Substitutions in a minibinder against an Lrp/AsnC family regulator

The target is an Lrp/AsnC family leucine-responsive transcriptional regulator.

Target sequence: MDKIDIHLLKLLQANARMTISELSKELALSRPSVSERIQRLKEKGIIEEYSARVSLPAIGREISLIIQVKDLKISLKDFEARIKEKEEIIEAHRVTGDVSYFLKAAVPNMISMMTLIDDLIPFGNINTSTILSSPVPYRHVLPME

Starting binder sequence: DRRERRLERELRAAARYGTRREALAYAFMLAHARAERRGEARIVFEHRGARYTLDVRVDPEGGYTLDSRMEN

Folding the sequences together gives this model.
């Protein structure tokens, strides 16, 4: 991946709706050259998808949580199947160390939070922390130098 | 205080006659009411042969950390 590909990734992450013509001008490349680079980056899996990012507070999910699960009472496979069904959980990671899973959840209110805890408590020991702020909620990513 | 005593009564009734969800809701509310005054609280109750423990710690900047577990 060269410096032009890195610049292309930066532009697309800032505005995925940039046209081939706009990208061509910004990169000082022909339209076919831009199109070929995008295709190659997709084929290599460097560009995974195009999507819209949604504000959780704006859609009414105003409580964000970090949930740690340890001492699981069921198999990892069964636990993972169960949490995949729960829309409250927006990220789930199996991690090394004393904790088995780190989850991120977003729920509308305290009642929804209590319901989620009720659904999880049979499966293991649950630590739930409210997120006070998110100074880096998402970051566009490029290769580290 | 009066609110905590009311929640304690509601928790006992829900643990004995209600659902797990009802008992956890009262336990959660009681834990938070106590933690607001004391900075932390631990609520233990039994429901249908399982023991539940809620440990709440209130953060000085707002919010909290909750440890929740069930033992058969």

Every structure and outcome here is computed by a model, and none has been measured.

Step 1 makes p.Gly63Asn in the starting binder, our first reference, and the variant is predicted to bind far worse. Gly63 lies in the binder's third strand and only grazes target Thr130 and Leu132. With asparagine there, the model cannot place the binder reliably. Glycine has no side chain and allows unusual backbone angles, so the position may need its small size or its flexibility.

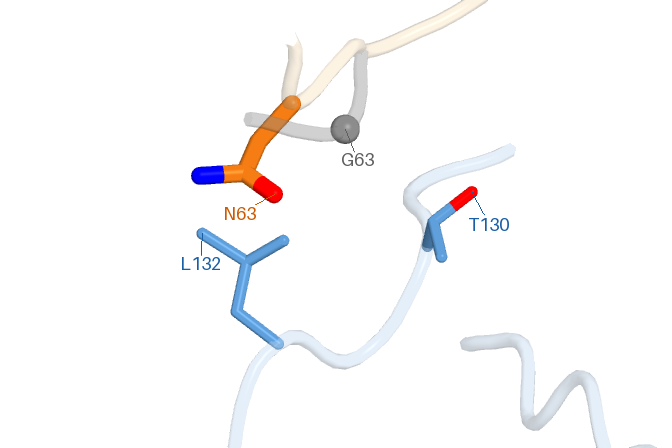
Binder p.Gly63Asn beside target Thr130 and Leu132, with the old residue in gray, the new in orange and the target's in blue. In every panel, a dashed line is a polar contact in that particular model; a bond that most other predictions lack is treated as absent in the text.

Step 2 combines p.Gly63Asn with p.Asp67Leu and is predicted to be strongly deleterious. Binder Asp67, on the same strand, hydrogen bonds to target Asn127, which a leucine side chain cannot do. Again no dependable complex emerges, but p.Gly63Asn does that alone, so the leucine's own effect is unknown.

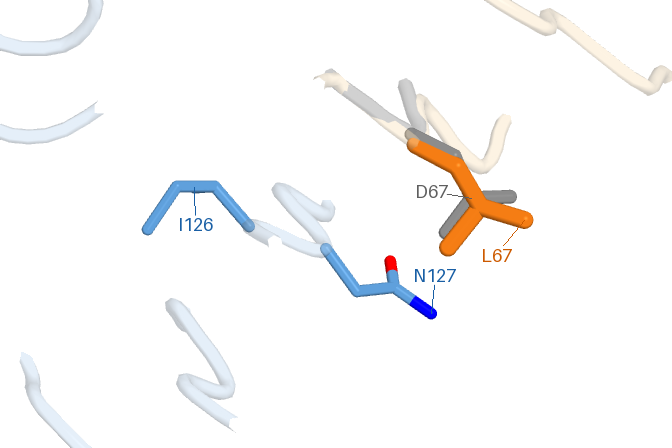
Binder p.Asp67Leu beside target Ile126 and Asn127.

Step 3, p.Phe28Tyr with p.Arg69Met, is much less likely to bind, by the model. Phe28, in the binder's second helix, rests against target Met110, Met113 and Met114, while Arg69 in the third strand only brushes target Ile121 and Asn125. The variant's placement is uncertain. Burying a hydroxyl among methionines could be costly, but the two substitutions are not tested apart.

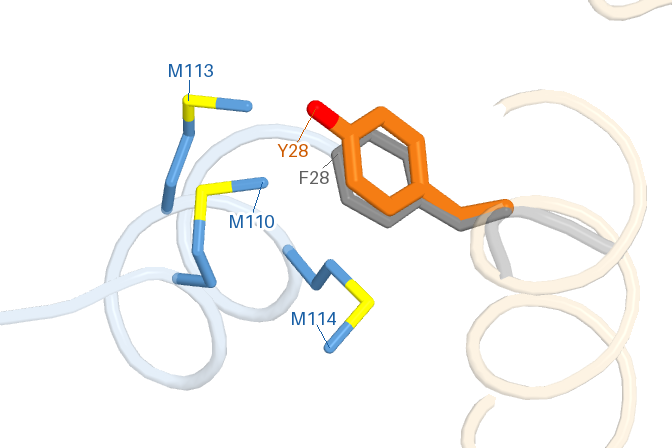
Binder p.Phe28Tyr, overlaid on the reference pose, with target Met110, Met113 and Met114.

Step 4, p.Ala25Tyr, is predicted to bind far better. Alanine at this second-helix position touches only target Met114, whereas tyrosine also reaches Ile111. The larger ring probably helps by covering more of the target's nonpolar helix surface. Elsewhere, binder Leu66 now meets target Met114, and binder Ser68 trades contact with target Ile121 for a hydrogen bond to the Ile126 backbone. Binder Arg21 settles against target Thr115 and gives up its salt bridges to Asp118 and Asp119. This variant becomes the reference.

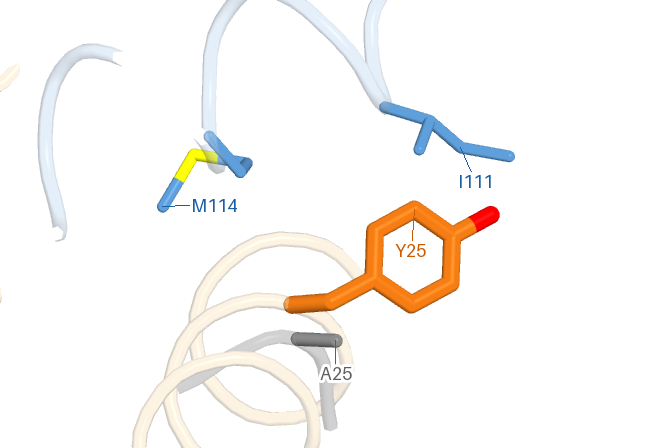
Binder p.Ala25Tyr with target Ile111 and Met114.

Step 5 pairs p.Phe28Met with p.Asp67Ala and is predicted to be very harmful. Binder Met28 keeps target Met114 and finds Ile117 but leaves Met110 and Met113. Binder Ala67 loses the hydrogen bond to target Asn127, and binder Tyr25 slips off target Ile111. Either substitution could be responsible, and the return of the binder's Arg21 salt bridges does not compensate.

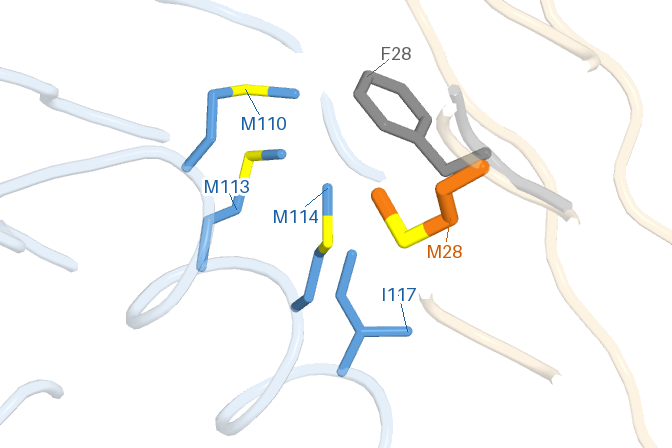
Binder p.Phe28Met with target Met110, Met113, Met114 and Ile117.

Step 6, p.Gly63Ala with p.Met70Trp, is predicted to bind much worse. Met70, in the binder's third strand, lies against target Ile121 and Pro122, and its backbone hydrogen bonds to target Lys73. The model finds no convincing arrangement for the variant. Both substitutions add bulk, so crowding at either site is plausible.

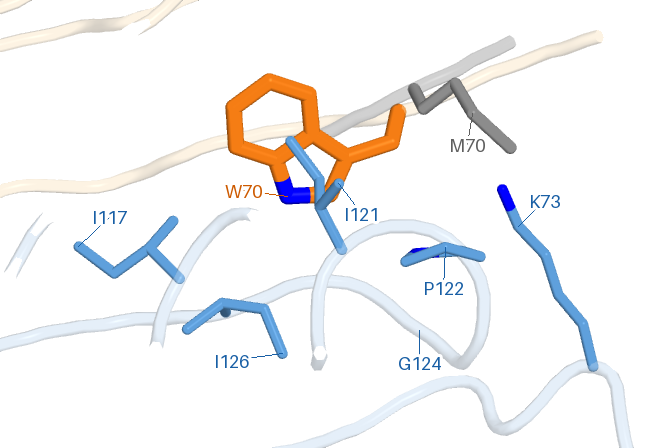
Binder p.Met70Trp, overlaid on the reference pose, near target Lys73, Ile121 and Pro122.

Step 7 makes p.Met70Phe alone, and the variant is far less likely to bind, by the model. Its position on the target is unresolved, although phenylalanine is also hydrophobic. The surface at target Ile121 and Pro122 seems to suit a slender, flexible chain better than a rigid ring.

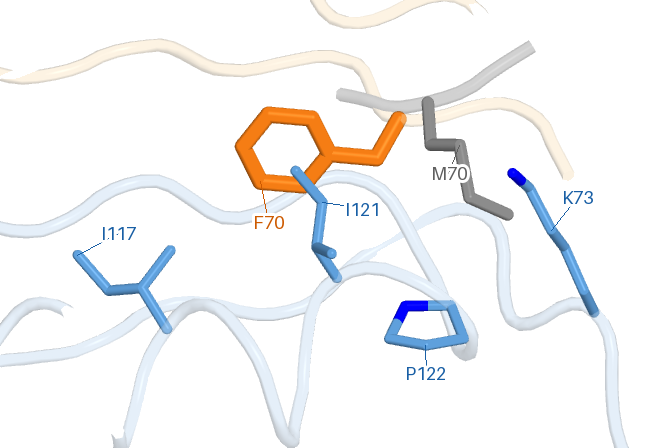
Binder p.Met70Phe, overlaid on the reference pose, with target Lys73, Ile117, Ile121 and Pro122.

Step 8, p.Thr65His, is predicted to be deleterious. Thr65, in the binder's third strand, skims target Asn127, Thr128 and Ser129, while histidine forms a hydrogen bond to Ser129. The contacts do not explain the decline. Perhaps threonine's preference for strands is worth more than the added bond.

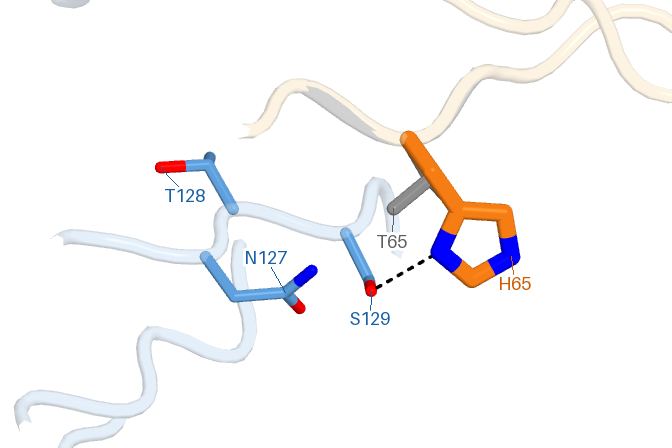
Binder p.Thr65His with target Asn127, Thr128 and Ser129.

Step 9, p.Arg38Ala, is predicted to be beneficial. Neither residue at this second-helix position makes lasting contact with the target. Elsewhere, binder Glu61 leaves target Leu132, and binder Ser68 loses the hydrogen bond it gained in step 4. These changes do not account for the improvement, though alanine may steady the helix. The reference now carries p.Ala25Tyr and p.Arg38Ala.

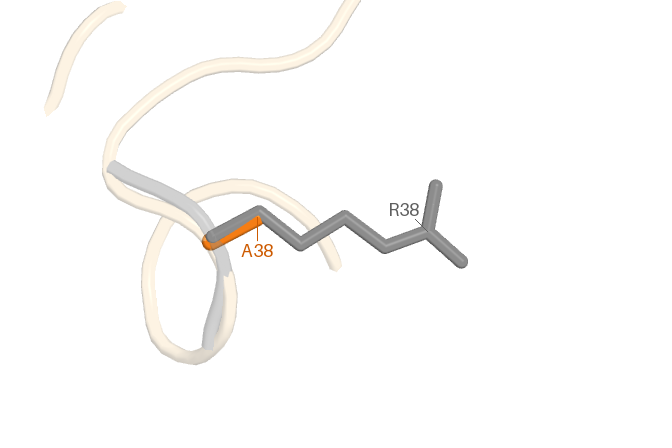
Binder p.Arg38Ala, with no target residue near enough to draw.

Step 10, p.Phe28Ile, is predicted to bind far worse. Isoleucine retains target Met114 but not Met110 or Met113. Binder Met29 and Ser68 pick up contacts, while binder Tyr25, Tyr64 and Leu66 lose their packing against target Ile111, Thr130 and Met114, respectively. A short, branched side chain apparently cannot span the methionine patch, and its neighbors shift.

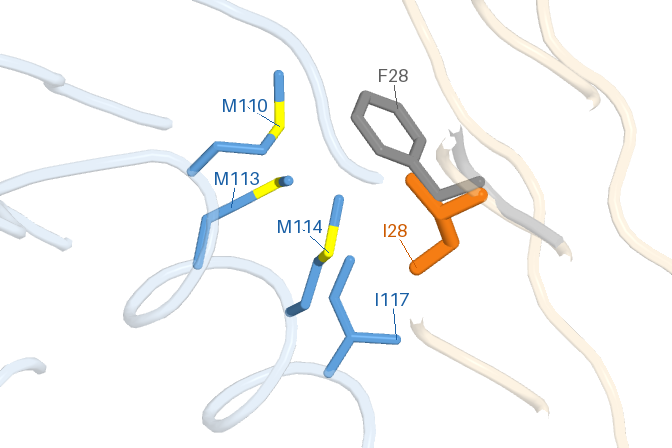
Binder p.Phe28Ile with target Met110, Met113, Met114 and Ile117.

Step 11, p.Phe28Leu, is predicted to be highly deleterious. Leucine likewise holds only target Met114. Binder Leu24 moves from target Ile121 to Ile117, and binder Leu66 loses target Met114, although the binder's Arg21 salt bridges return. Leucine suits helices well, so the likelier problem, shared with isoleucine and methionine, is the loss of the broad phenyl ring.

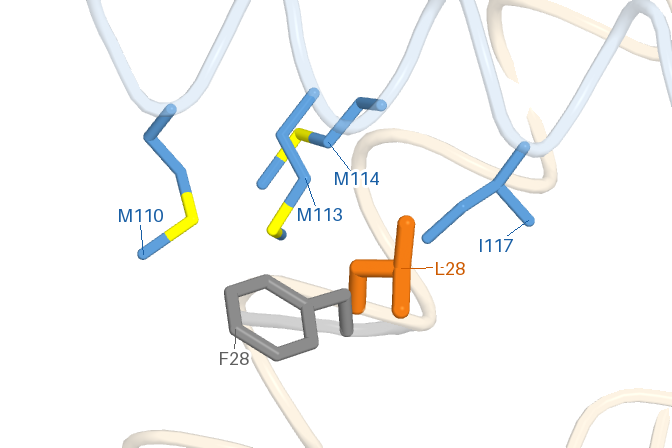
Binder p.Phe28Leu with target Met110, Met113, Met114 and Ile117.

With p.Leu66Pro in step 12, the design is much less likely to bind, by the model. Leu66, in the binder's third strand, touches target Met114 and pairs backbone to backbone with target Thr128. The variant yields no trustworthy complex. Proline lacks an amide hydrogen and distorts strands, so it probably breaks this pairing.

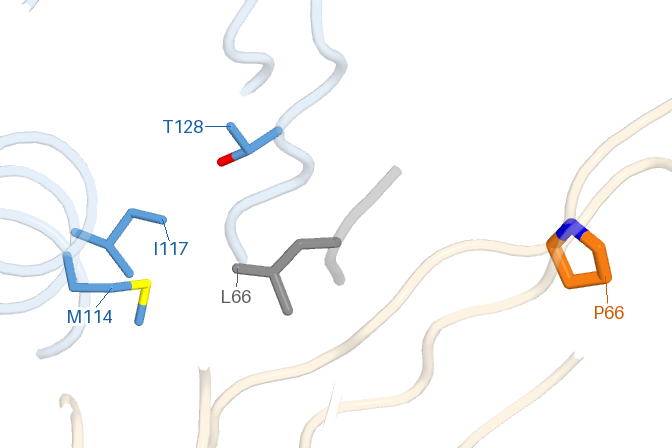
Binder p.Leu66Pro, overlaid on the reference pose, with target Met114, Ile117 and Thr128.

Step 13 combines p.Asp1Asn with p.Tyr64Phe and is predicted to be helpful. The binder's first residue, in a loop, has no stable target contact in either form. In the third strand, Phe64 preserves tyrosine's contacts with target Met113 and Thr130, including the backbone bonding to Thr130. It also touches target Met110, as Tyr64 does in the starting design but not in the step 9 reference. Dropping the hydroxyl may fit the ring better among the methionines, though neither substitution is isolated. Both pass into the new reference.

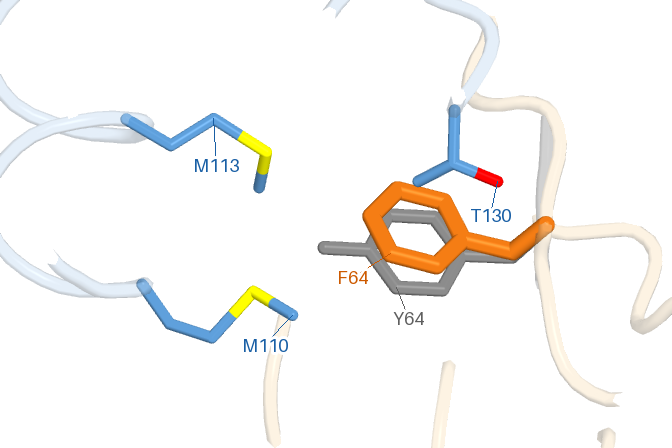
Binder p.Tyr64Phe with target Met110, Met113 and Thr130.

Step 14, p.Phe64Val with p.Leu66Arg, is predicted to bind much worse. The model no longer settles on a binding mode. Valine removes the ring beside target Met110 and Met113, and arginine brings a charge to where leucine meets target Met114. Either could spoil this hydrophobic region.

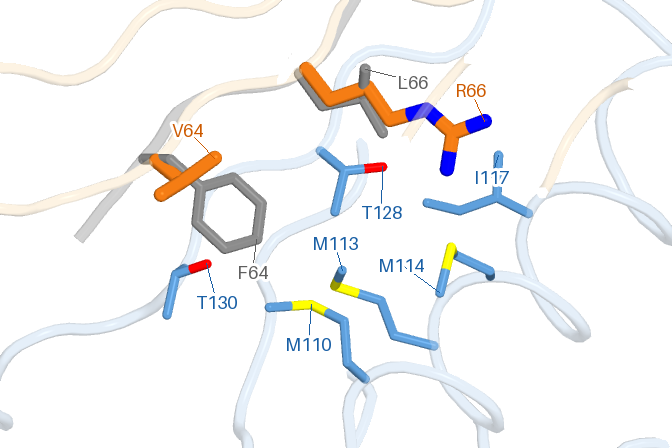
Binder p.Phe64Val and p.Leu66Arg near target Met110, Met113, Met114, Thr128 and Thr130.

Step 15, p.Met29Glu with p.Asp67Asn, is predicted to be roughly neutral. Position 29, in the binder's second helix, has no persistent target contact before or after. Binder Asn67 hydrogen bonds to target Asn125 and the Ile126 backbone instead of Asn127. Binder Arg69 gains contact with target Asn125, while binder Met70 loses target Ile121. One polar arrangement seems able to replace another, and the reference is unchanged.

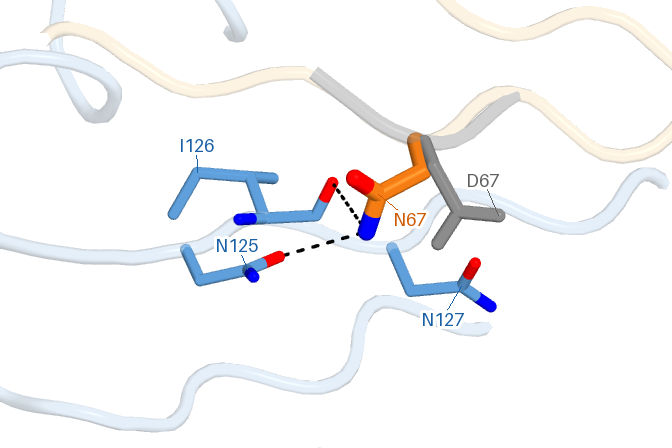
Binder p.Asp67Asn with target Asn125, Ile126 and Asn127.

Step 16, p.Leu66Gln, is predicted to be harmful. Glutamine keeps the backbone pairing with target Thr128 but loses contact with Met114, which suggests that a nonpolar side chain matters here in its own right. Binder Met70 also leaves target Ile121. Binder His32 reaches target Met110 and the binder's Arg21 salt bridges form again, without making up the difference.

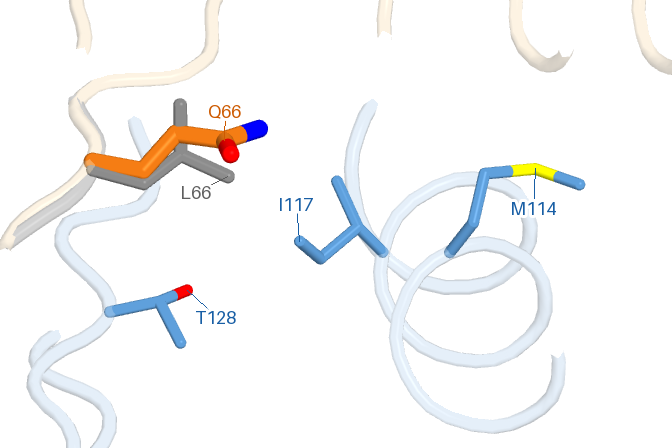
Binder p.Leu66Gln with target Met114, Ile117 and Thr128.

The best design overall is the reference from step 13, which carries p.Asp1Asn, p.Ala25Tyr, p.Arg38Ala and p.Tyr64Phe. It is predicted to bind far better than the starting design, and the model is confident of its interface.

Final binder sequence: NRRERRLERELRAAARYGTRREALYYAFMLAHARAERAGEARIVFEHRGARYTLDVRVDPEGGFTLDSRMEN

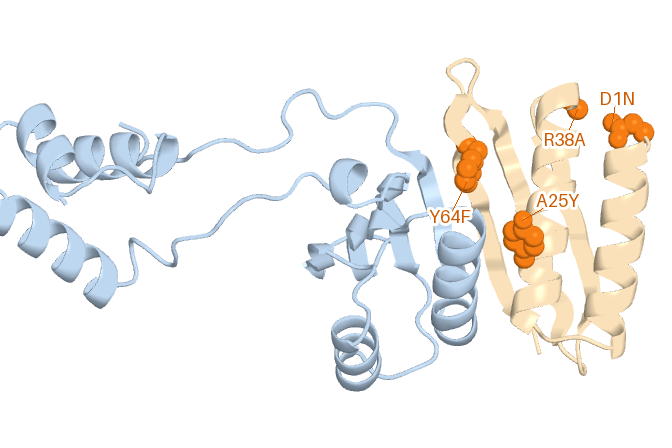
The whole final complex, with the target in pale blue, the binder in pale orange and side chains that differ from the start as orange spheres.

Against this target, the predictions favor a binder that covers the nonpolar helix surface formed by Met110, Ile111, Met113 and Met114. On the binder, that means tyrosine at 25, phenylalanine at 28, leucine at 66 and an aromatic ring at 64, possibly best without a hydroxyl. They also favor an intact third strand, with binder Phe64, Leu66 and Ser68 pairing through their backbones with target Thr130, Thr128 and Ile126. Along that strand, the preferred designs keep Gly63, Thr65, a hydrogen-bonding aspartate or asparagine at 67, and a flexible Met70 against target Ile121 and Pro122. Binder Arg20, Arg21, Leu24 and Tyr52 complete the interface around target Asp118 and Ile121, though none is varied here.

In the binder, the predictions argue against an aliphatic residue at 28, a larger one at 63, histidine at 65, proline or a polar side chain at 66, and a ring at 70. Extra hydrogen bonds and salt bridges are a poor guide on their own, since several variants gain them and are still predicted to bind worse.